Student: What surface does this nanobody cover on its target, a DUF861 domain-containing protein from a Solirubrobacterales bacterium?

Target: MNRHPVLEDLTPDPPEPDQIVSGTPEISELTLLEASDGSVAGLWQLTPGVVTDTEVEESFMVITGNGRVLFEDGSELKLAPGVIHHFEGGEKTTWEIDETLLKAYWIR

Starting nanobody: EVQLVESGGGQVETGGSLRLSCQASGSIEGIILSAWFRQRPGKEREFVATIFNQDGVETYGSSVKGRFTISRDNAKSTVYLQMNSLKPEDTAVYYCYAFKRRTDSWGQGTQVTVSS

Co-folded model of the target and the binder:
Amino acid sequence: MNRHPVLEDLTPDPPEPDQIVSGTPEISELTLLEASDGSVAGLWQLTPGVVTDTEVEESFMVITGNGRVLFEDGSELKLAPGVIHHFEGGEKTTWEIDETLLKAYWIR
Amino acid sequence: EVQLVESGGGQVETGGSLRLSCQASGSIEGIILSAWFRQRPGKEREFVATIFNQDGVETYGSSVKGRFTISRDNAKSTVYLQMNSLKPEDTAVYYCYAFKRRTDSWGQGTQVTVSS
């Protein structure tokens, strides 16, 4: 066994109780890169359920899983492998996950 | 900027094989992962495979797992997609993708056509 797979290095980062709308969603993450200007890249995983969040400025790509993100204005972003999206920061979102979602992200 | 140049597409019979290449140039430092996507006729773009820069871990879409292999040659800054046991439903434009800090990059796509 050469290198430990990054997906096995994900560690729990549970949602706050007031973020959980339904189900028993679990969040885990792994930081892959921290740049000197404070920007951070990593992996984020959310299991089935519904959680709310307030987003930071972030770009992400969905690697596996499916679901949707609902925005305050009633619009939605469908989540599926290959979806790429950029949050400007400050969006209030609801994440409805049907199958465990893994995303790669870059913050800042 | 990162420039991605794909090659290796073409026409092949069912059961055949092709190897796609994606050569990266420019500011390639900071690429977190490289990936292949495809867009089949009349369908949304879909994920095919990723390879993580840090440890070379590979992930695959369910429709290609066991038949396709992603790999990387860091000395040549090239990512490959070995496609075996090709089926007509693998017919698509295949795109190389690099997920990088601050920006990301797409290749222009290479057509793969699998005849029955």

Tutor: It covers a largely hydrophobic strand surface, including target L43, M61, I63, I84 and W106, with N-terminal P5 and V6 and the acidic loop residue D37 alongside. Numbering is sequential along each chain, not an antibody scheme. All structures and effects on binding here are computed, not measured. Each trial modifies the reference, the best design so far.

Student: What happens with F52Y in CDR2 and F99Y in CDR3?

Tutor: The pair is predicted to destabilize the complex severely. Binder F52 lies against target V6, L43 and I63, and F99 against target A104, Y105 and W106. Burying hydroxyls there may be costly, but the variant cannot be placed reliably.

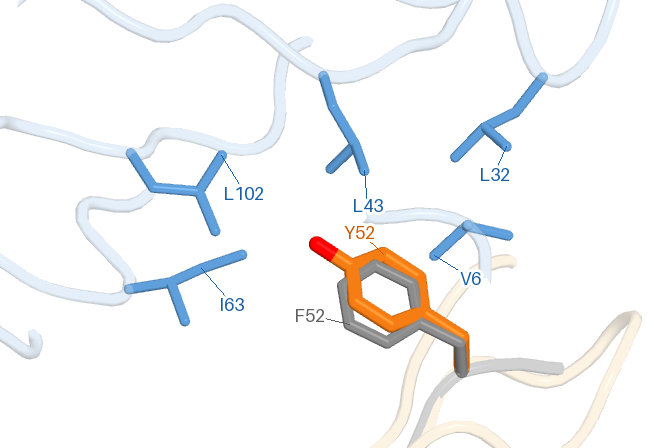
F52Y overlaid on the reference pose near target V6, L43 and I63, with the old side chain gray, the new orange and the target blue. Each close-up shows one of several predicted models, with close polar atoms joined by dashes; only those that persist from model to model count as bonds in the text.

Student: And S34T in CDR1?

Tutor: It is expected to hurt. The serine has no consistent target contact and the variant's pose is uncertain, so the contacts offer no explanation.

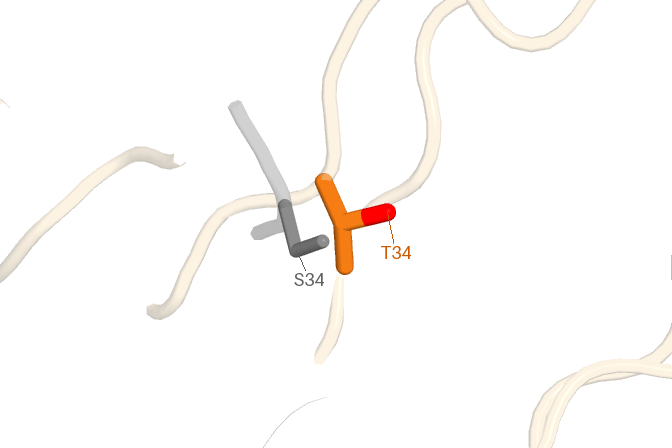
S34T, with no target residue close enough to draw.

Student: How do F99G and D104Y fare in CDR3?

Tutor: Predicted affinity decreases. Glycine removes the ring from target A104 through W106, while the replaced aspartate only grazes target I84. The missing ring is the likelier cause, though no dependable pose emerges.

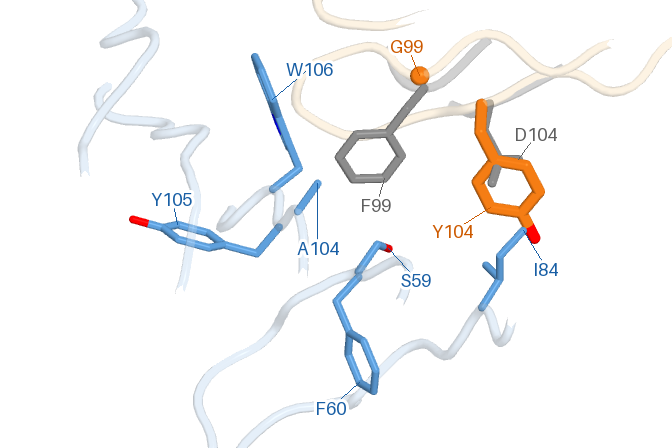
F99G and D104Y overlaid on the reference pose near target I84, A104 and W106.

Student: What about F99N with R101H?

Tutor: That variant is inferior by the score, and its placement is unclear. Asparagine is small and polar beside phenylalanine. Histidine, shorter and mostly neutral, probably cannot reproduce binder R101's salt bridge to target D37 and hydrogen bond to target S39.

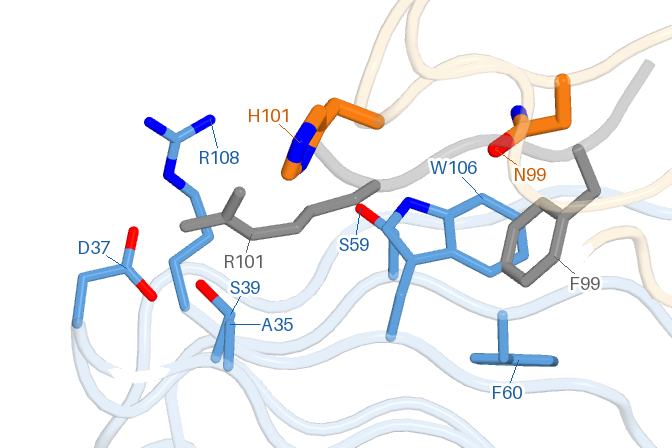
R101H and F99N near target D37, S39 and W106.

Student: What do F52L and D55I do in CDR2?

Tutor: Predicted affinity increases greatly, making this the reference. Leucine keeps target L43 and I63 but lets go of V6. Isoleucine gives up the aspartate's hydrogen bond to the target V6 backbone and lies against target P5, L7 and L43. The pose shifts: binder T50 reaches target M61, V57 reaches target L7, and T59 hydrogen-bonds to the target I63 backbone. Aliphatic side chains seem to suit this greasy patch, though neither substitution is tested alone.

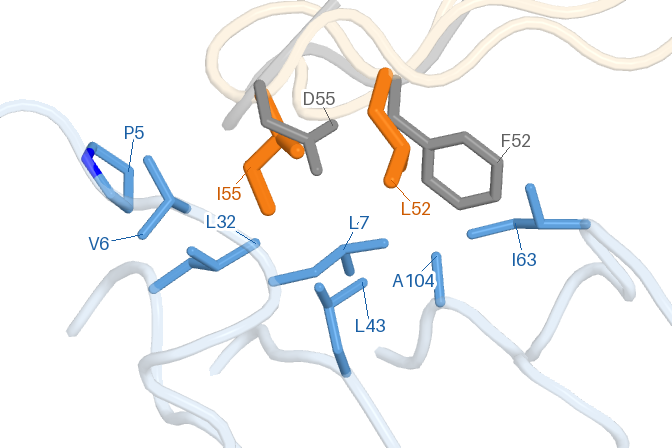
D55I and F52L near target P5, L7, L43 and I63, with the old binder overlaid on the new pose.

Student: And D104E?

Tutor: The score is essentially unchanged, so the reference stays. Both acids merely brush target I84, and the extra methylene finds nothing new.

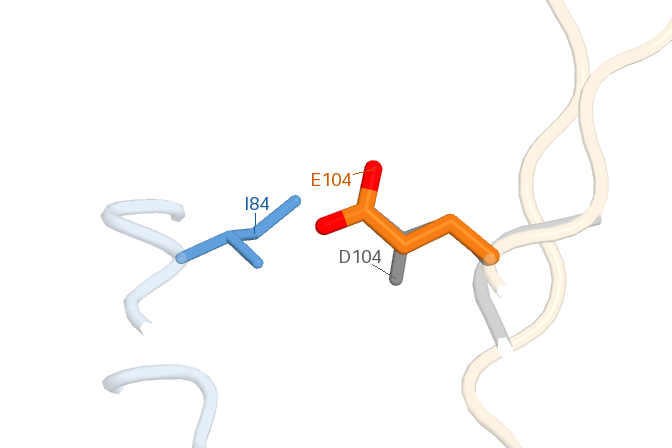
D104E beside target I84.

Student: What comes of L33G in CDR1 with F99Q?

Tutor: Together they are expected to hurt badly. Binder L33 rests on target M61, and F99 now spans target S59, F60 and A104 through W106. Both substitutions remove hydrophobic surface, which may be why no trustworthy pose remains.

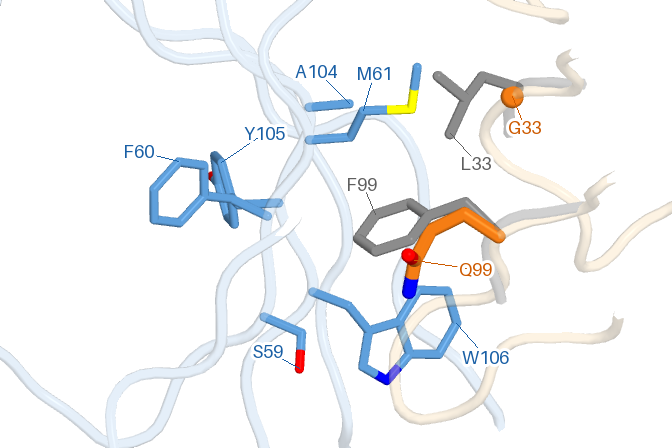
F99Q and L33G overlaid on the reference pose near target F60, M61 and W106.

Student: How about G30I in CDR1 and T59I in CDR2?

Tutor: They are predicted to destabilize the complex strongly. Binder position 30 goes from marginal contact to nothing steady. I59 touches target H4 and I63, but loses the threonine's backbone hydrogen bond and its contacts with target T64 and P81. The pose shifts, and binder framework residues F37 and F47 leave target I84 and M61, respectively.

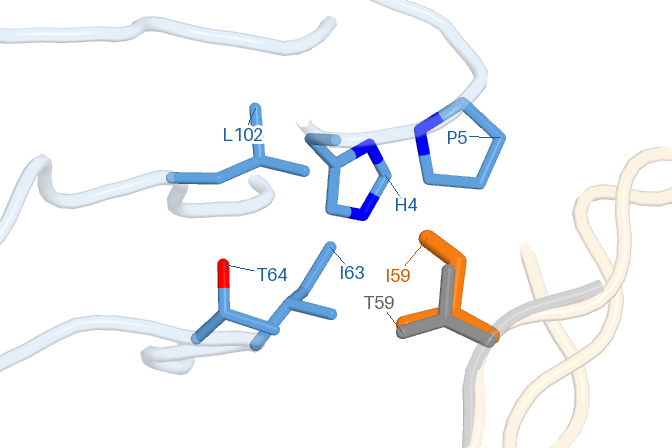
T59I near target H4, I63 and T64, with the old binder overlaid on the new pose.

Student: And T59L with Y97F in CDR3?

Tutor: This pair is far inferior by the score. Binder F97 retains the tyrosine's contacts with target M61 and I84, whereas L59 abandons target I63, T64 and P81 for L7, and framework contacts rearrange. Both replacements of T59 lose its hydrogen bond, suggesting that the hydroxyl anchors the pose, although each comes with another substitution.

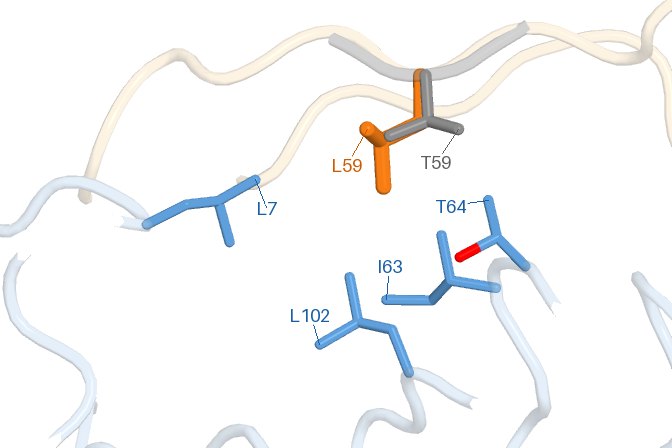
T59L near target L7, I63 and T64, with the old binder overlaid on the new pose.

Student: What do L52M and Q54T do?

Tutor: Predicted affinity decreases. Binder M52 still meets target L43 and I63, and T54 still meets target P5, but the hydrogen bond from the binder's backbone at 54 to target H4 disappears. That loss or methionine's greater flexibility could be responsible.

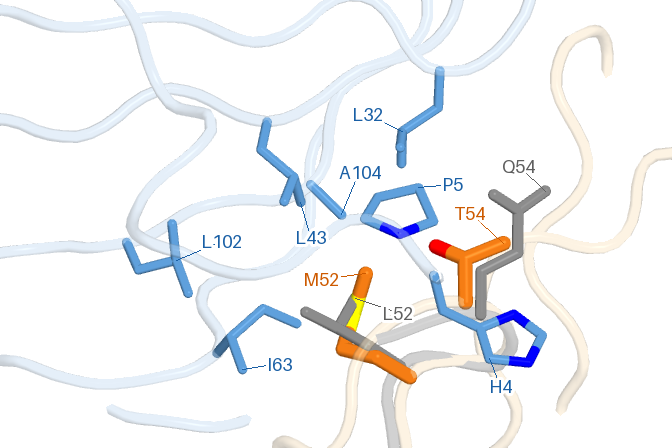
L52M and Q54T near target H4, P5, L43 and I63.

Student: And L52Y alone?

Tutor: It is expected to hurt greatly. Leucine nestles against target L43 and I63, while the tyrosine variant has no convincing pose. A bulky, hydroxyl-tipped ring probably fits this nonpolar site poorly, consistent with the first trial.

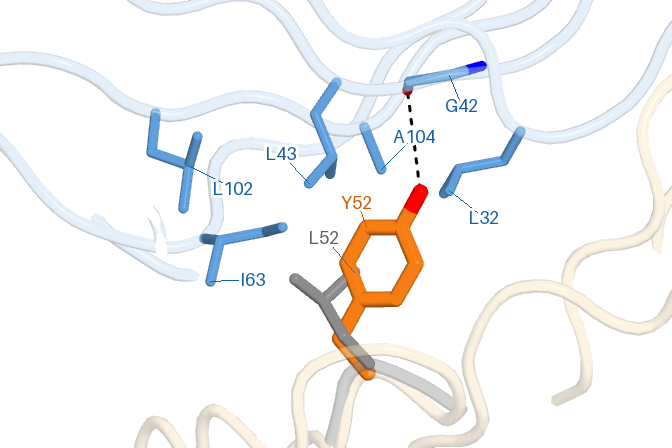
L52Y near target L32, L43 and I63.

Student: What follows from F99Y with R101G?

Tutor: Predicted affinity decreases sharply. Of the phenylalanine's broad footprint, binder Y99 keeps only target W106. Glycine forfeits the salt bridge to target D37 and scarcely reaches target W106. Either loss could contribute.

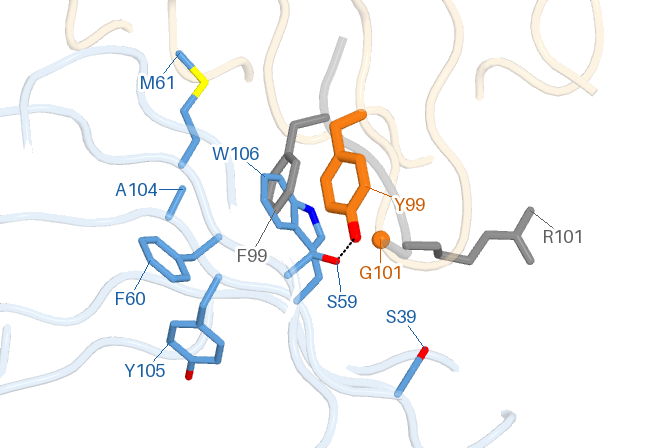
F99Y and R101G near target F60, A104 and W106.

Student: And R101L alone?

Tutor: It is predicted to stabilize the complex and becomes the reference. Leucine trades the salt bridge and target W106 contact for packing against target S39, V40 and A41. Binder R102 gains a hydrogen bond to target S39, binder I32 reaches target L33, and binder L33 reaches target I63. Exposed salt bridges often contribute little, so nonpolar packing plausibly outweighs this one.

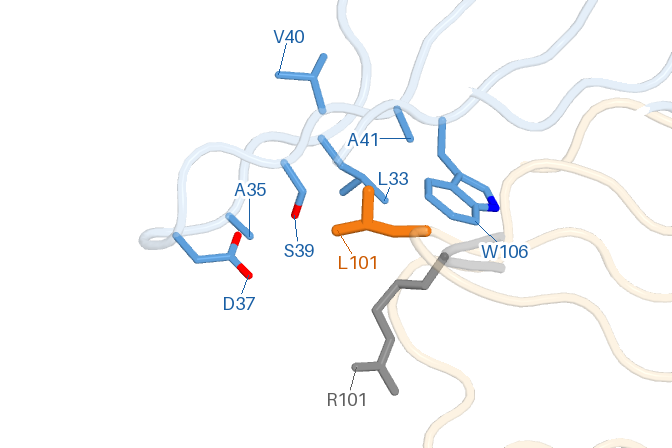
R101L near target D37, S39, V40 and A41.

Student: How do T50M in CDR2 and T103W in CDR3 fare?

Tutor: They are inferior by the score. Methionine adds target I63 to the threonine's M61 contact, but binder T59 loses its packing against target I63 and T64, perhaps through crowding. Tryptophan, like the threonine it replaces, only skims target W106.

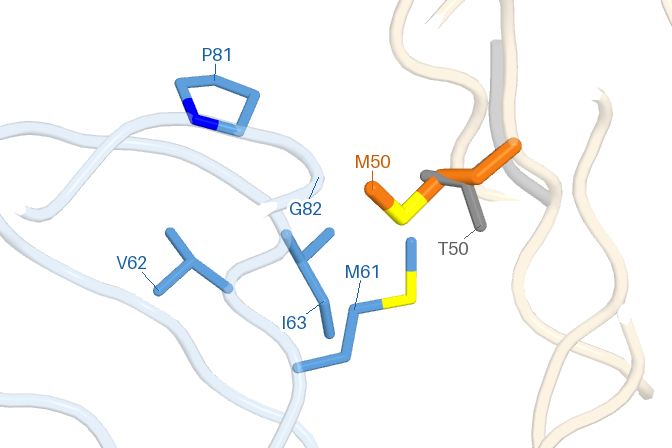
T50M near target M61, I63 and P81.

Student: What about T50W with I55F?

Tutor: The combination is predicted to destabilize the complex greatly. Binder T50 sits against target M61, and I55 along target P5, V6 and L7. Large rings may overfill these sites, though the variant's position is unresolved.

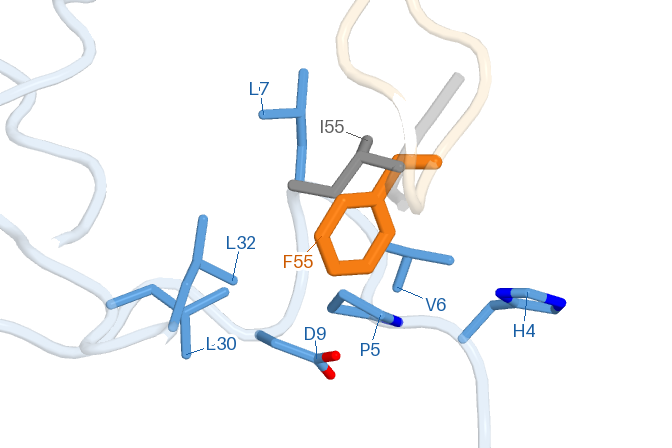
I55F overlaid on the reference pose near target P5, V6 and L7.

Student: And Q54R?

Tutor: Predicted affinity holds about level, and the reference stays. Both side chains lean on target P5, and the added charge finds no partner.

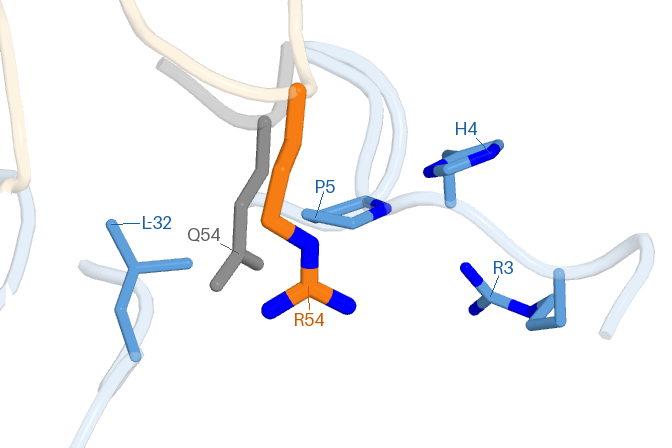
Q54R near target H4 and P5.

Student: What does Y97M do?

Tutor: It is expected to hurt. Tyrosine presses against target M61 and I84, which methionine hardly reaches. Binder W106 also leaves target I84, binder L33 leaves target I63, and binder R102 loses its hydrogen bond to target S39. The flat ring apparently supports packing beyond its own.

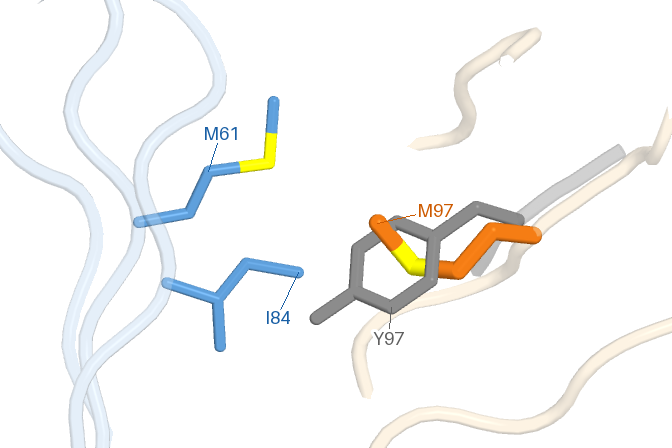
Y97M beside target M61 and I84.

Student: And G30L with T103G?

Tutor: This variant is superior by the score and becomes the reference. Before and after, binder position 30 only grazes target L33, and position 103 only grazes target W106. Binder F99 gains contact with target M61, so the benefit may be indirect, and it cannot be assigned to either substitution.

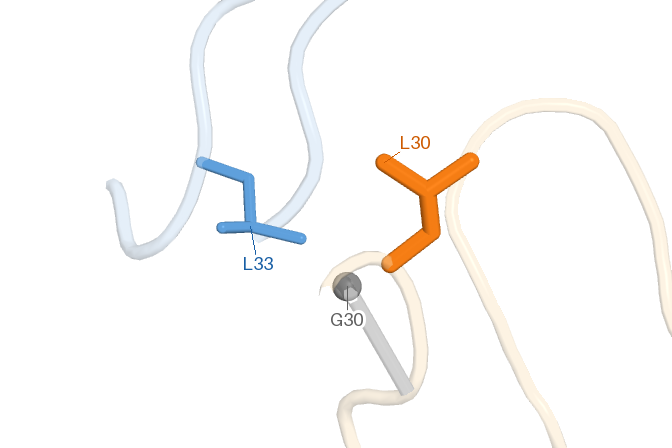
G30L beside target L33.

Student: Which design is best overall?

Tutor: The one carrying G30L, F52L, D55I, R101L and T103G, far superior to the start by the score and with a confidently modelled interface.

Final nanobody: EVQLVESGGGQVETGGSLRLSCQASGSIELIILSAWFRQRPGKEREFVATILNQIGVETYGSSVKGRFTISRDNAKSTVYLQMNSLKPEDTAVYYCYAFKLRGDSWGQGTQVTVSS

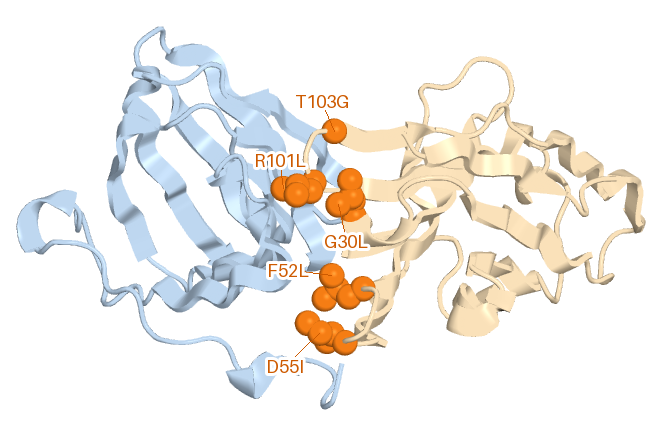
The final complex, target pale blue and binder pale orange, with side chains that differ from the start as orange spheres.

Student: So what does this target want from a binder?

Tutor: The predictions favor well-fitted hydrophobic side chains: binder L52 against target L43 and I63, I55 along target P5 through L7, and L101 against target S39 through A41. They favor keeping rings at binder 97, over target M61 and I84, and at 99, where phenylalanine spans target S59 through M61 and A104 through W106. Every variant replacing F99 fares worse, though each carries another substitution. Binder L33, F37 and F47 complete the packing around target M61 and I84.

The polar contacts in the best model are binder T59's hydrogen bond to the target I63 backbone and R102's salt bridge to target D37. Binder positions 54 and 104 tolerate arginine and glutamate, respectively. The predictions argue against tyrosine at binder 52 and methionine at 97 and, less cleanly, against extra bulk at 50, an aromatic ring at 55 and losing the hydroxyl at 59.